User: The target is the co-chaperone DjlA N-terminal domain-containing protein from Bacteroidota.

Target sequence: MQTKQTAHPLDKLLDTQQKKLAFFQNLILVAAADGRLDKDEGDFLVQIGQRLGLSYDDVRPIADNLSVLSFVVAADGLQRTLELQTLVQMMLQDGQIDPREYGLCLEYANRVGYNKQILDDMVTQLAGGAPDAGRNPPTVS

Starting nanobody, numbered sequentially along the chain: QVQLVESGGGLVQPGRSLRLSCAASGYPILFHTAAWYRQAPGKQRELVASIDFLGRTNYADSVKGRFTISRDNGKNTVYLQMNSLKPEDTAVYYCNVPDGEYWGQGTQVTVSS

Here is the predicted structure of the unmutated complex.
């Protein structure tokens, strides 16, 4: 139950392999900006790559060439917002906020010109005021 | 399910070389630090070499210049090239990815005349 079951904003936003790879490249650059990834950050990247339908062979050249790749902010403000919303939706999918995944979303938001308040508002909207969102108050400082 | 399978160990004479391999399945190593540890009988397990996702390496002093860790992300595999082997290198060698999370079952390296 997983082929074409989703008409997500992600699927409409990222309609070519090249767009998916460009988005994922930006994400890796943000996640690895200090030259390190902890296990939870690495696992999150794998999950996002799988959601985008990217194979290891698709992603490996990005990781292998990271030092010469650049972050490119999408010119379309709607695309930037939908990209961040996609990350937030992935972070929220199991009903818990992992601090390391939140940290990744925050760094991405900053790099595309948003801030913590905008990110937190988006988290609240996408969580729908769920009891789990209230159960895990933001402890990431 | 996650599996790390070491291979390449064996009995060799001092001064010879061995190449250990660690093939990971069920867990992508691309964004993670991989390491080789060893444990001689009656001793604690010790770090031998590590390599992060950017290819930066670290080595125990006792193996610097003789051992080389490498990775092939396309094969999801980590290697340890061991040159100029000494009897003191005799141990069970274990692969680890990441940070103590997953371990292989180990491969015996014995350096003896």
């Amino acid at each position: 139950m997983q082929t074409k079951q989703t008409a997500h904003p992600l699927d409409k936003l990222l309609d070519t392999q090249q767009k998916k790879l460009a988005f994922f490249q930006n994400l890796i650059l943000v996640a690895a900006a200090d030259g390190r990834l902890d296990k939870d950050e690495g696992d999150f990247l794998v999950q996002i790559g799988q959601r985008l339908g990217l194979s290891y062979d698709d992603v490996r050249p990005i990781a292998d060439n990271l030092s010469v790749l650049s972050f490119v902010v999408a010119a379309d403000g709607l695309q930037r917002t939908l990209e961040l919303q996609t990350l937030v939706q992935m972070m929220l999918q199991d009903g818990q906020i992992d601090p390391r995944e939140y940290g990744l979303c925050l760094e991405y938001a900053n790099r595309v010109g948003y801030n913590k308040q905008i990110l937190d508002d988006m988290v609240t909207q996408l969580a729908g005021g769920a009891p789990d969102a209230g159960r895990n108050p933001p402890t990431v400082s | 399910q996650v599996q790390l399978v070491e291979s390449g160990g064996g009995l060799v004479q001092p001064g010879r070389s061995l190449r250990l391999s660690c093939a990971a399945s069920g867990y992508p190593i691309l964004f993670h630090t991989a390491a080789w540890y060893r444990q001689a009988p009656g001793k604690q397990r010790e770090l031998v070499a590590s390599i992060d996702f950017l290819g930066r390496t670290n080595y125990a002093d006792s193996v610097k210049g003789r051992f080389t860790i490498s990775r092939d992300n396309g094969k999801n595999t980590v290697y340890l090239q061991m040159n100029s082997l000494k009897p003191e290198d005799t141990a069970v060698y274990y692969c680890n990815v990441p940070d103590g999370e997953y371990w292989g079952q180990g491969t015996q390296v014995t350096v003896s005349s």

Model: Every structure and outcome here is a computed prediction, not a measurement.

User: What does P28->F do in the nanobody's CDR1, where proline rests against target V46 and Y56?

Model: It is predicted to improve binding and becomes the reference. F28 only grazes target D43 and V46, but neighboring Y27 gains hydrogen bonds to the backbone of target G49 and L54. Replacing the rigid proline may let the loop seat Y27 better.

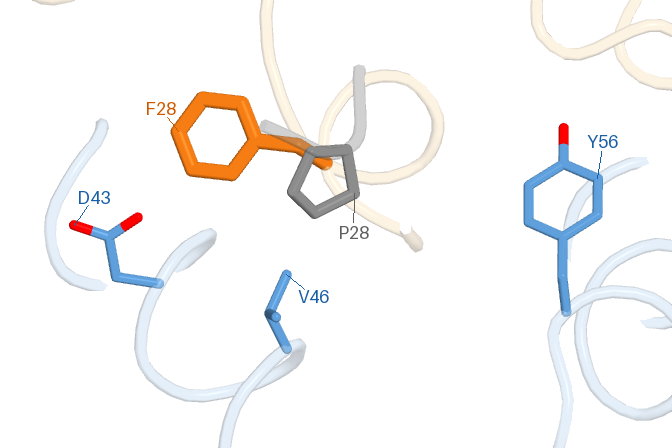
P28->F near target D43, V46 and Y56, with the old side chain gray, the new one orange and target residues blue. The close-ups each come from a single predicted structure, whose polar contacts are dashed; the description keeps to bonds found in a majority of the models.

User: What about G26->S/P98->I? G26 brushes target Y56, and P98 in CDR3 leans on target K39.

Model: Predicted binding is stronger, so both substitutions join F28 in the reference. The new side chains make only light contact, but binder Y27 adds a hydrogen bond to the target's Q50 backbone, and L30 settles against target R60. The benefit may be indirect, and neither substitution can take sole credit.

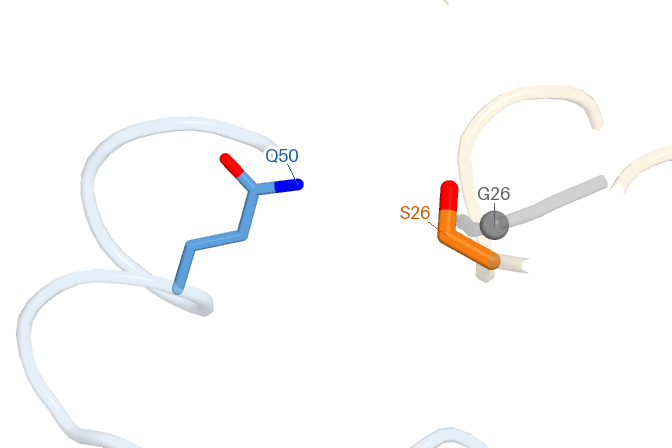
G26->S beside target Q50.

User: And F53->Y/D99->L? F53 in CDR2 contacts target A32, G35, R36, L37 and L66, while D99 touches target K39.

Model: This mutant is predicted to bind far worse, with no reliable placement on the target. Burying a hydroxyl in a largely nonpolar patch could be costly, as could losing the charge beside K39; the effects cannot be separated.

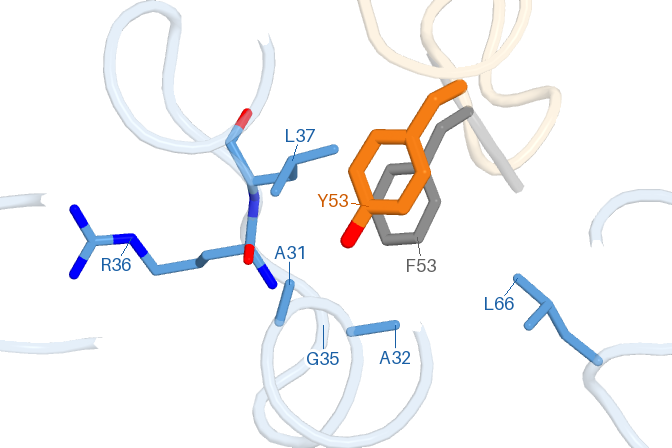
F53->Y with target A32, G35, R36, L37 and L66.

User: How does S26->T/F53->L fare? S26 skims target Q50 and Y56, and F53 covers that same patch.

Model: The pair is predicted to impair binding. T26 makes no lasting contact, L53 keeps only target L37 and L66, and binder R56 shifts its hydrogen bond from target G35 to D34. Leucine may underfill the patch, though threonine could contribute too.

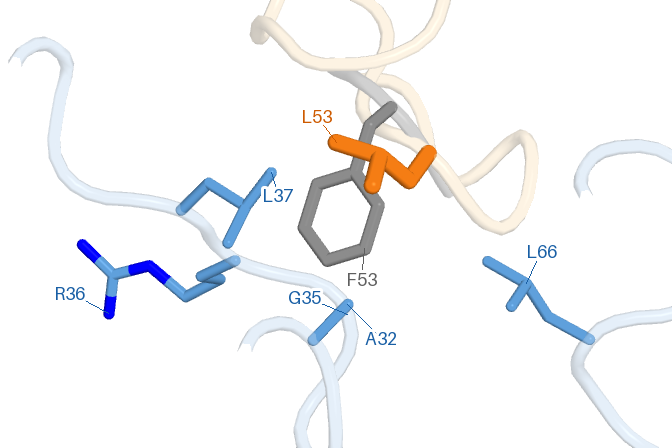
F53->L with target A32, G35, R36, L37 and L66.

User: What happens with F28->L/L54->V? F28 grazes target D43 and V46, and the binder's L54 lies against target G35.

Model: Predicted binding is about the same, so the reference stays. L28 still brushes V46, while V54 falls away from the target. Neither the ring at 28 nor the G35 contact from 54 seems essential.

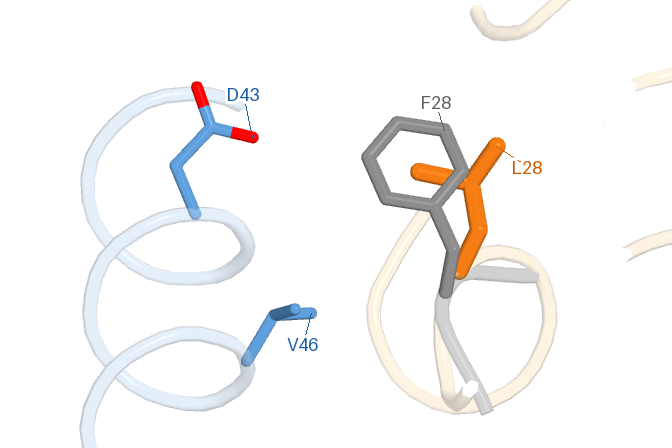
F28->L near target D43 and V46.

User: And H32->Y? This CDR1 histidine sits against target K39, G42 and D43, hydrogen-bonding to D43's side chain and backbone.

Model: It is predicted to destabilize the complex severely, and no dependable binding mode emerges. Tyrosine is probably too long to reproduce histidine's fit against this helix.

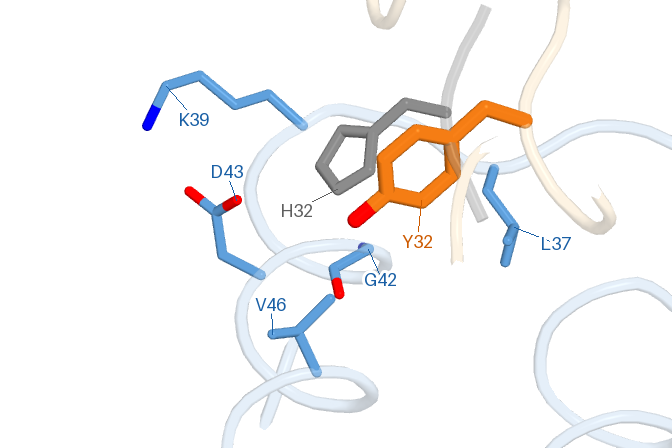
H32->Y with target K39, G42, D43 and V46.

User: What about S26->G/H32->Y, replacing both the serine near target Q50 and Y56 and the histidine at target D43?

Model: The mutant is predicted to bind much more weakly than the reference. Y32 reaches target V46 and hydrogen-bonds to D43, but not to its backbone, and G26 has no stable contact. Binder Y27 loses its bonds to target G49 and Q50, suggesting that the larger ring displaces CDR1.

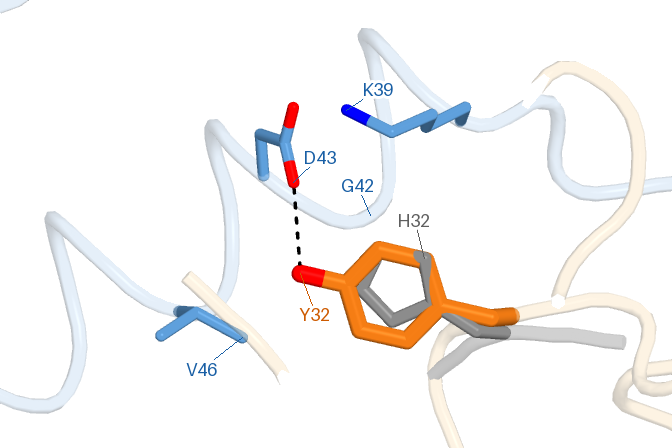
H32->Y, from the double mutant, with target K39, G42, D43 and V46.

User: What does F53->W do at the patch spanning target A32, L37 and L66?

Model: Predicted binding is essentially unchanged, and F53 stays. Tryptophan keeps A32 and L37, reaches target I28 and A31, and hydrogen-bonds to the G35 backbone. It gives up R36 and L66, so gains and losses plausibly cancel.

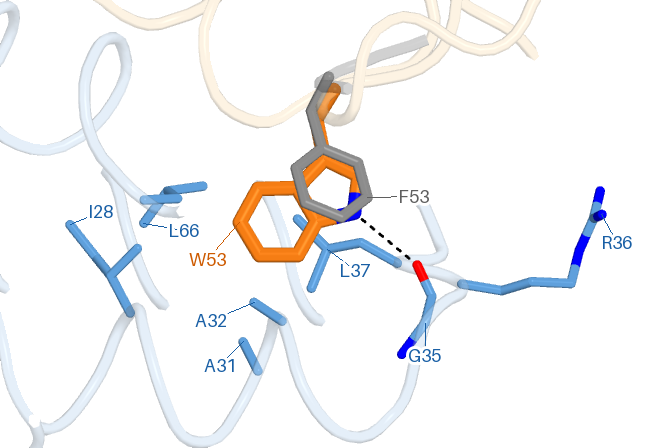
F53->W with target I28, A31, A32, G35, L37 and L66.

User: And Y27->A? Y27 nestles among target V46, G49, S55, Y56 and V59, with hydrogen bonds to the backbone of G49, Q50 and L54.

Model: Predicted binding is far weaker, and the model cannot place the nanobody with confidence. Alanine removes both the ring and its hydroxyl, which together probably anchor the loop.

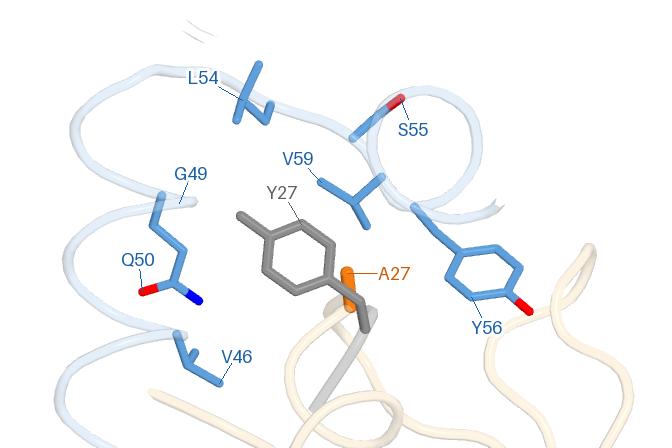
Y27->A with target V46, G49, Q50, L54, Y56 and V59.

User: How about D99->E, where aspartate touches target K39?

Model: It is predicted to bind about as well, so D99 remains. Glutamate keeps the contact and the negative charge, and the flexible lysine can presumably accommodate either length.

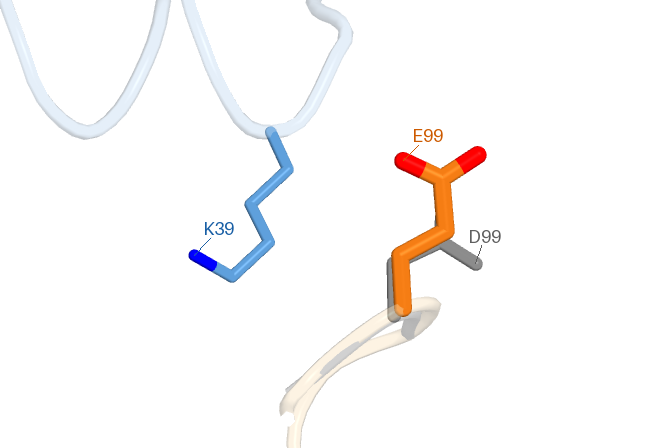
D99->E beside target K39.

User: What about I98->S? The isoleucine only brushes target K39.

Model: The substitution is predicted to impair binding greatly. S98 brushes K39 too, so direct contacts do not explain it. Binder Y27 loses its bond to target L54, and L30 leaves target R60; perhaps isoleucine supports the nanobody's own loops.

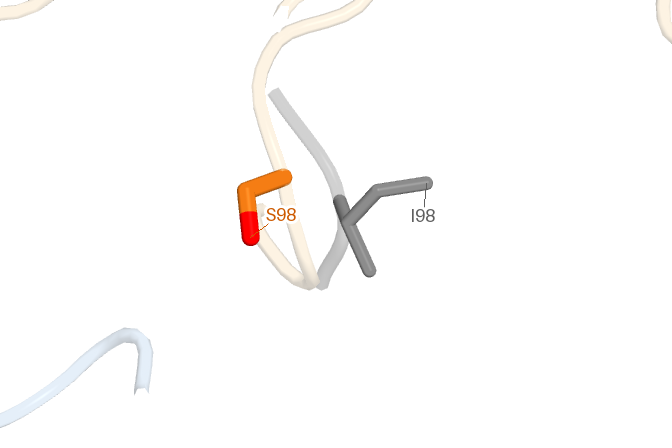
I98->S, with no target residue close enough to be drawn.

User: And H32->E, at the histidine that hydrogen-bonds to target D43?

Model: This mutant is predicted to bind far worse and has no credible docked arrangement. Glutamate likely repels D43 and normally cannot donate hydrogen bonds. Together with the tyrosine result, this suggests that both shape and polarity matter here.

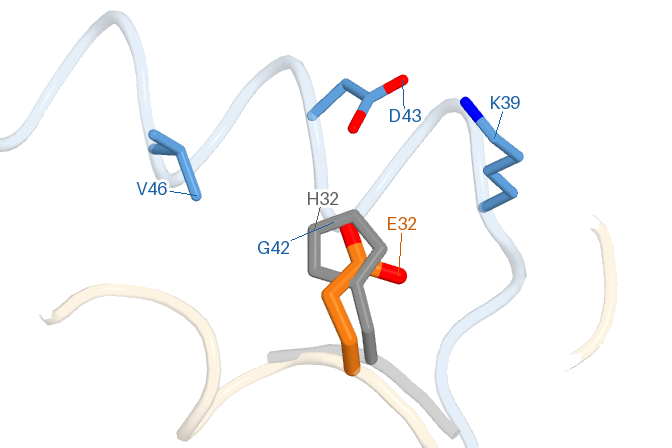
H32->E with target K39, G42, D43 and V46.

User: What happens with Y27->K/G100->L? Y27 occupies the site between target V46 and Y56, and G100 skims target K39.

Model: Predicted binding is much weaker, with the nanobody's position left uncertain. Lysine probably cannot replace the flat ring's packing, though leucine might also distort CDR3.

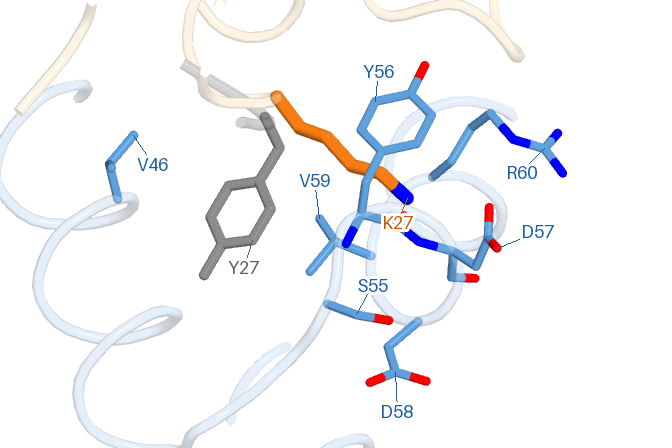
Y27->K, laid onto the earlier design's pose, with target V46, S55, Y56, V59 and R60.

User: And Y27->H, replacing the tyrosine that bonds to the backbone of target G49, Q50 and L54?

Model: It is predicted to destabilize the complex heavily, leaving no trustworthy pose. Histidine is aromatic but shorter and more polar, so it likely cannot both fill the site and reach that backbone.

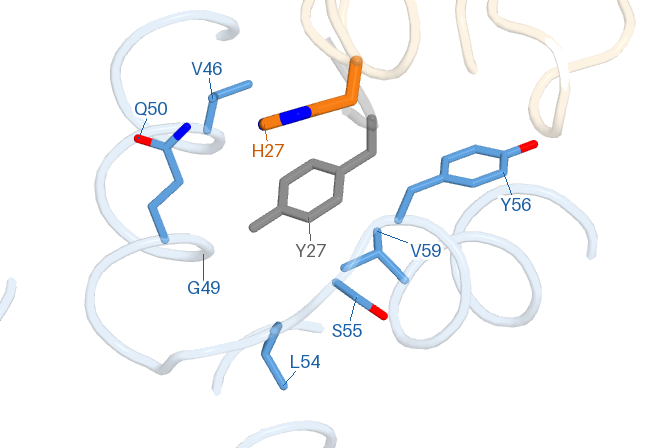
Y27->H with target V46, G49, Q50, L54, Y56 and V59.

User: How does L30->S/T57->A do? L30 lies against target Y56, R60 and A63, while the binder's T57 has no regular target contact.

Model: The mutant is predicted to bind more weakly. Neither new residue holds a contact, and binder Y27 loses its bond to target L54. Lost leucine packing is the likelier cause, although T57->A is not tested alone.

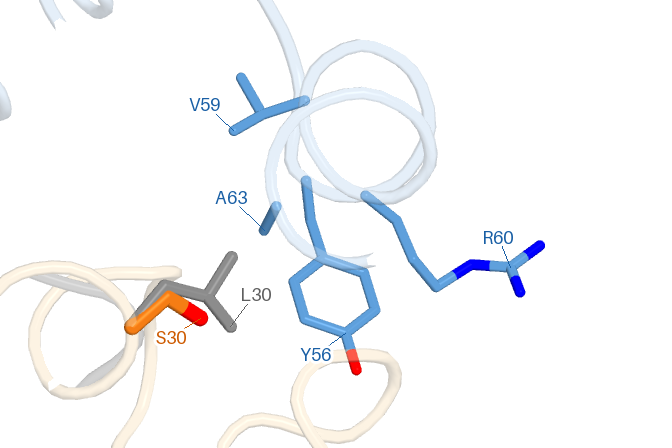
L30->S with target Y56, V59, R60 and A63.

User: What about L30->P/D99->E, changing the leucine at target Y56, R60 and A63 and the aspartate at target K39?

Model: The pair is predicted to impair binding severely, and no convincing complex forms. D99->E alone makes little difference, which points to proline. It probably sacrifices leucine's packing and constrains the CDR1 backbone.

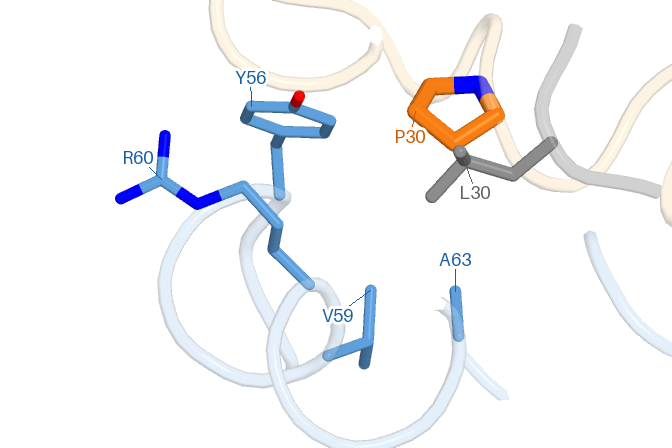
L30->P with target Y56, V59, R60 and A63.

User: And Y27->N/D99->Y? Y27 sits among target V46, Y56 and V59, and D99 meets target K39.

Model: This mutant is predicted to bind far more weakly, without a well-defined pose. Asparagine lacks tyrosine's reach and nonpolar surface, consistent with the other replacements at 27, but losing the charge at 99 may add to the damage.

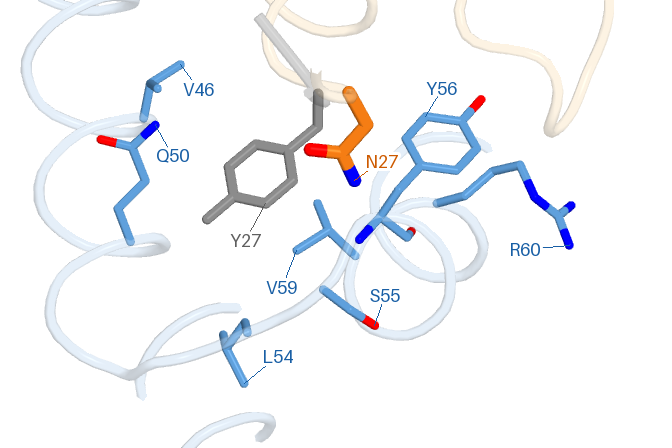
Y27->N, laid onto the earlier design's pose, with target V46, Q50, L54, Y56 and V59.

User: Which design comes out best?

Model: The reference carrying G26->S/P28->F/P98->I. It is predicted to bind far better than the starting nanobody, with moderate confidence in the modelled interface.

Final sequence: QVQLVESGGGLVQPGRSLRLSCAASSYFILFHTAAWYRQAPGKQRELVASIDFLGRTNYADSVKGRFTISRDNGKNTVYLQMNSLKPEDTAVYYCNVIDGEYWGQGTQVTVSS

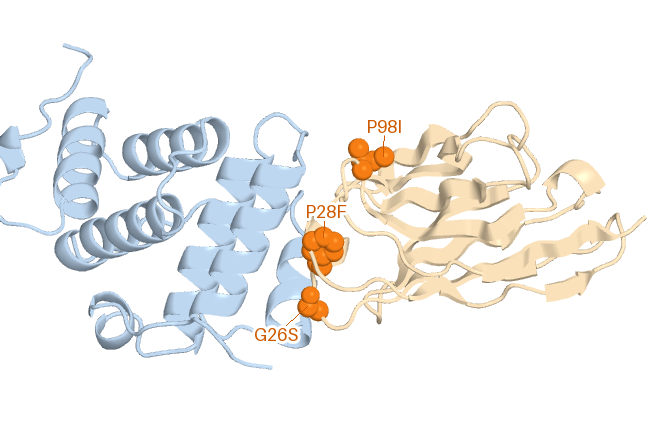
The final complex, with the target pale blue, the binder pale orange and side chains that differ from the start as orange spheres.

User: What does this target want from a binder?

Model: The predictions favor an interface led by CDR1: tyrosine at 27 to pack among target V46, Y56 and V59 and bond to nearby backbone, histidine at 32 to pair with target D43, and leucine at 30 against target Y56, R60 and A63. Binder F31 covers a hydrophobic patch including target F24, I28 and L45, though it is never varied.

In CDR2, phenylalanine or tryptophan at 53 suits target A32 and L37. In CDR3, the predictions favor isoleucine over serine at 98 and accept either acidic residue at 99, beside target K39. Position 28 does better with phenylalanine than proline, and leucine appears tolerated.

They disfavor replacing Y27, putting tyrosine or glutamate at 32, and, less certainly because those substitutions come in pairs, serine or proline at 30 and leucine or tyrosine at 53.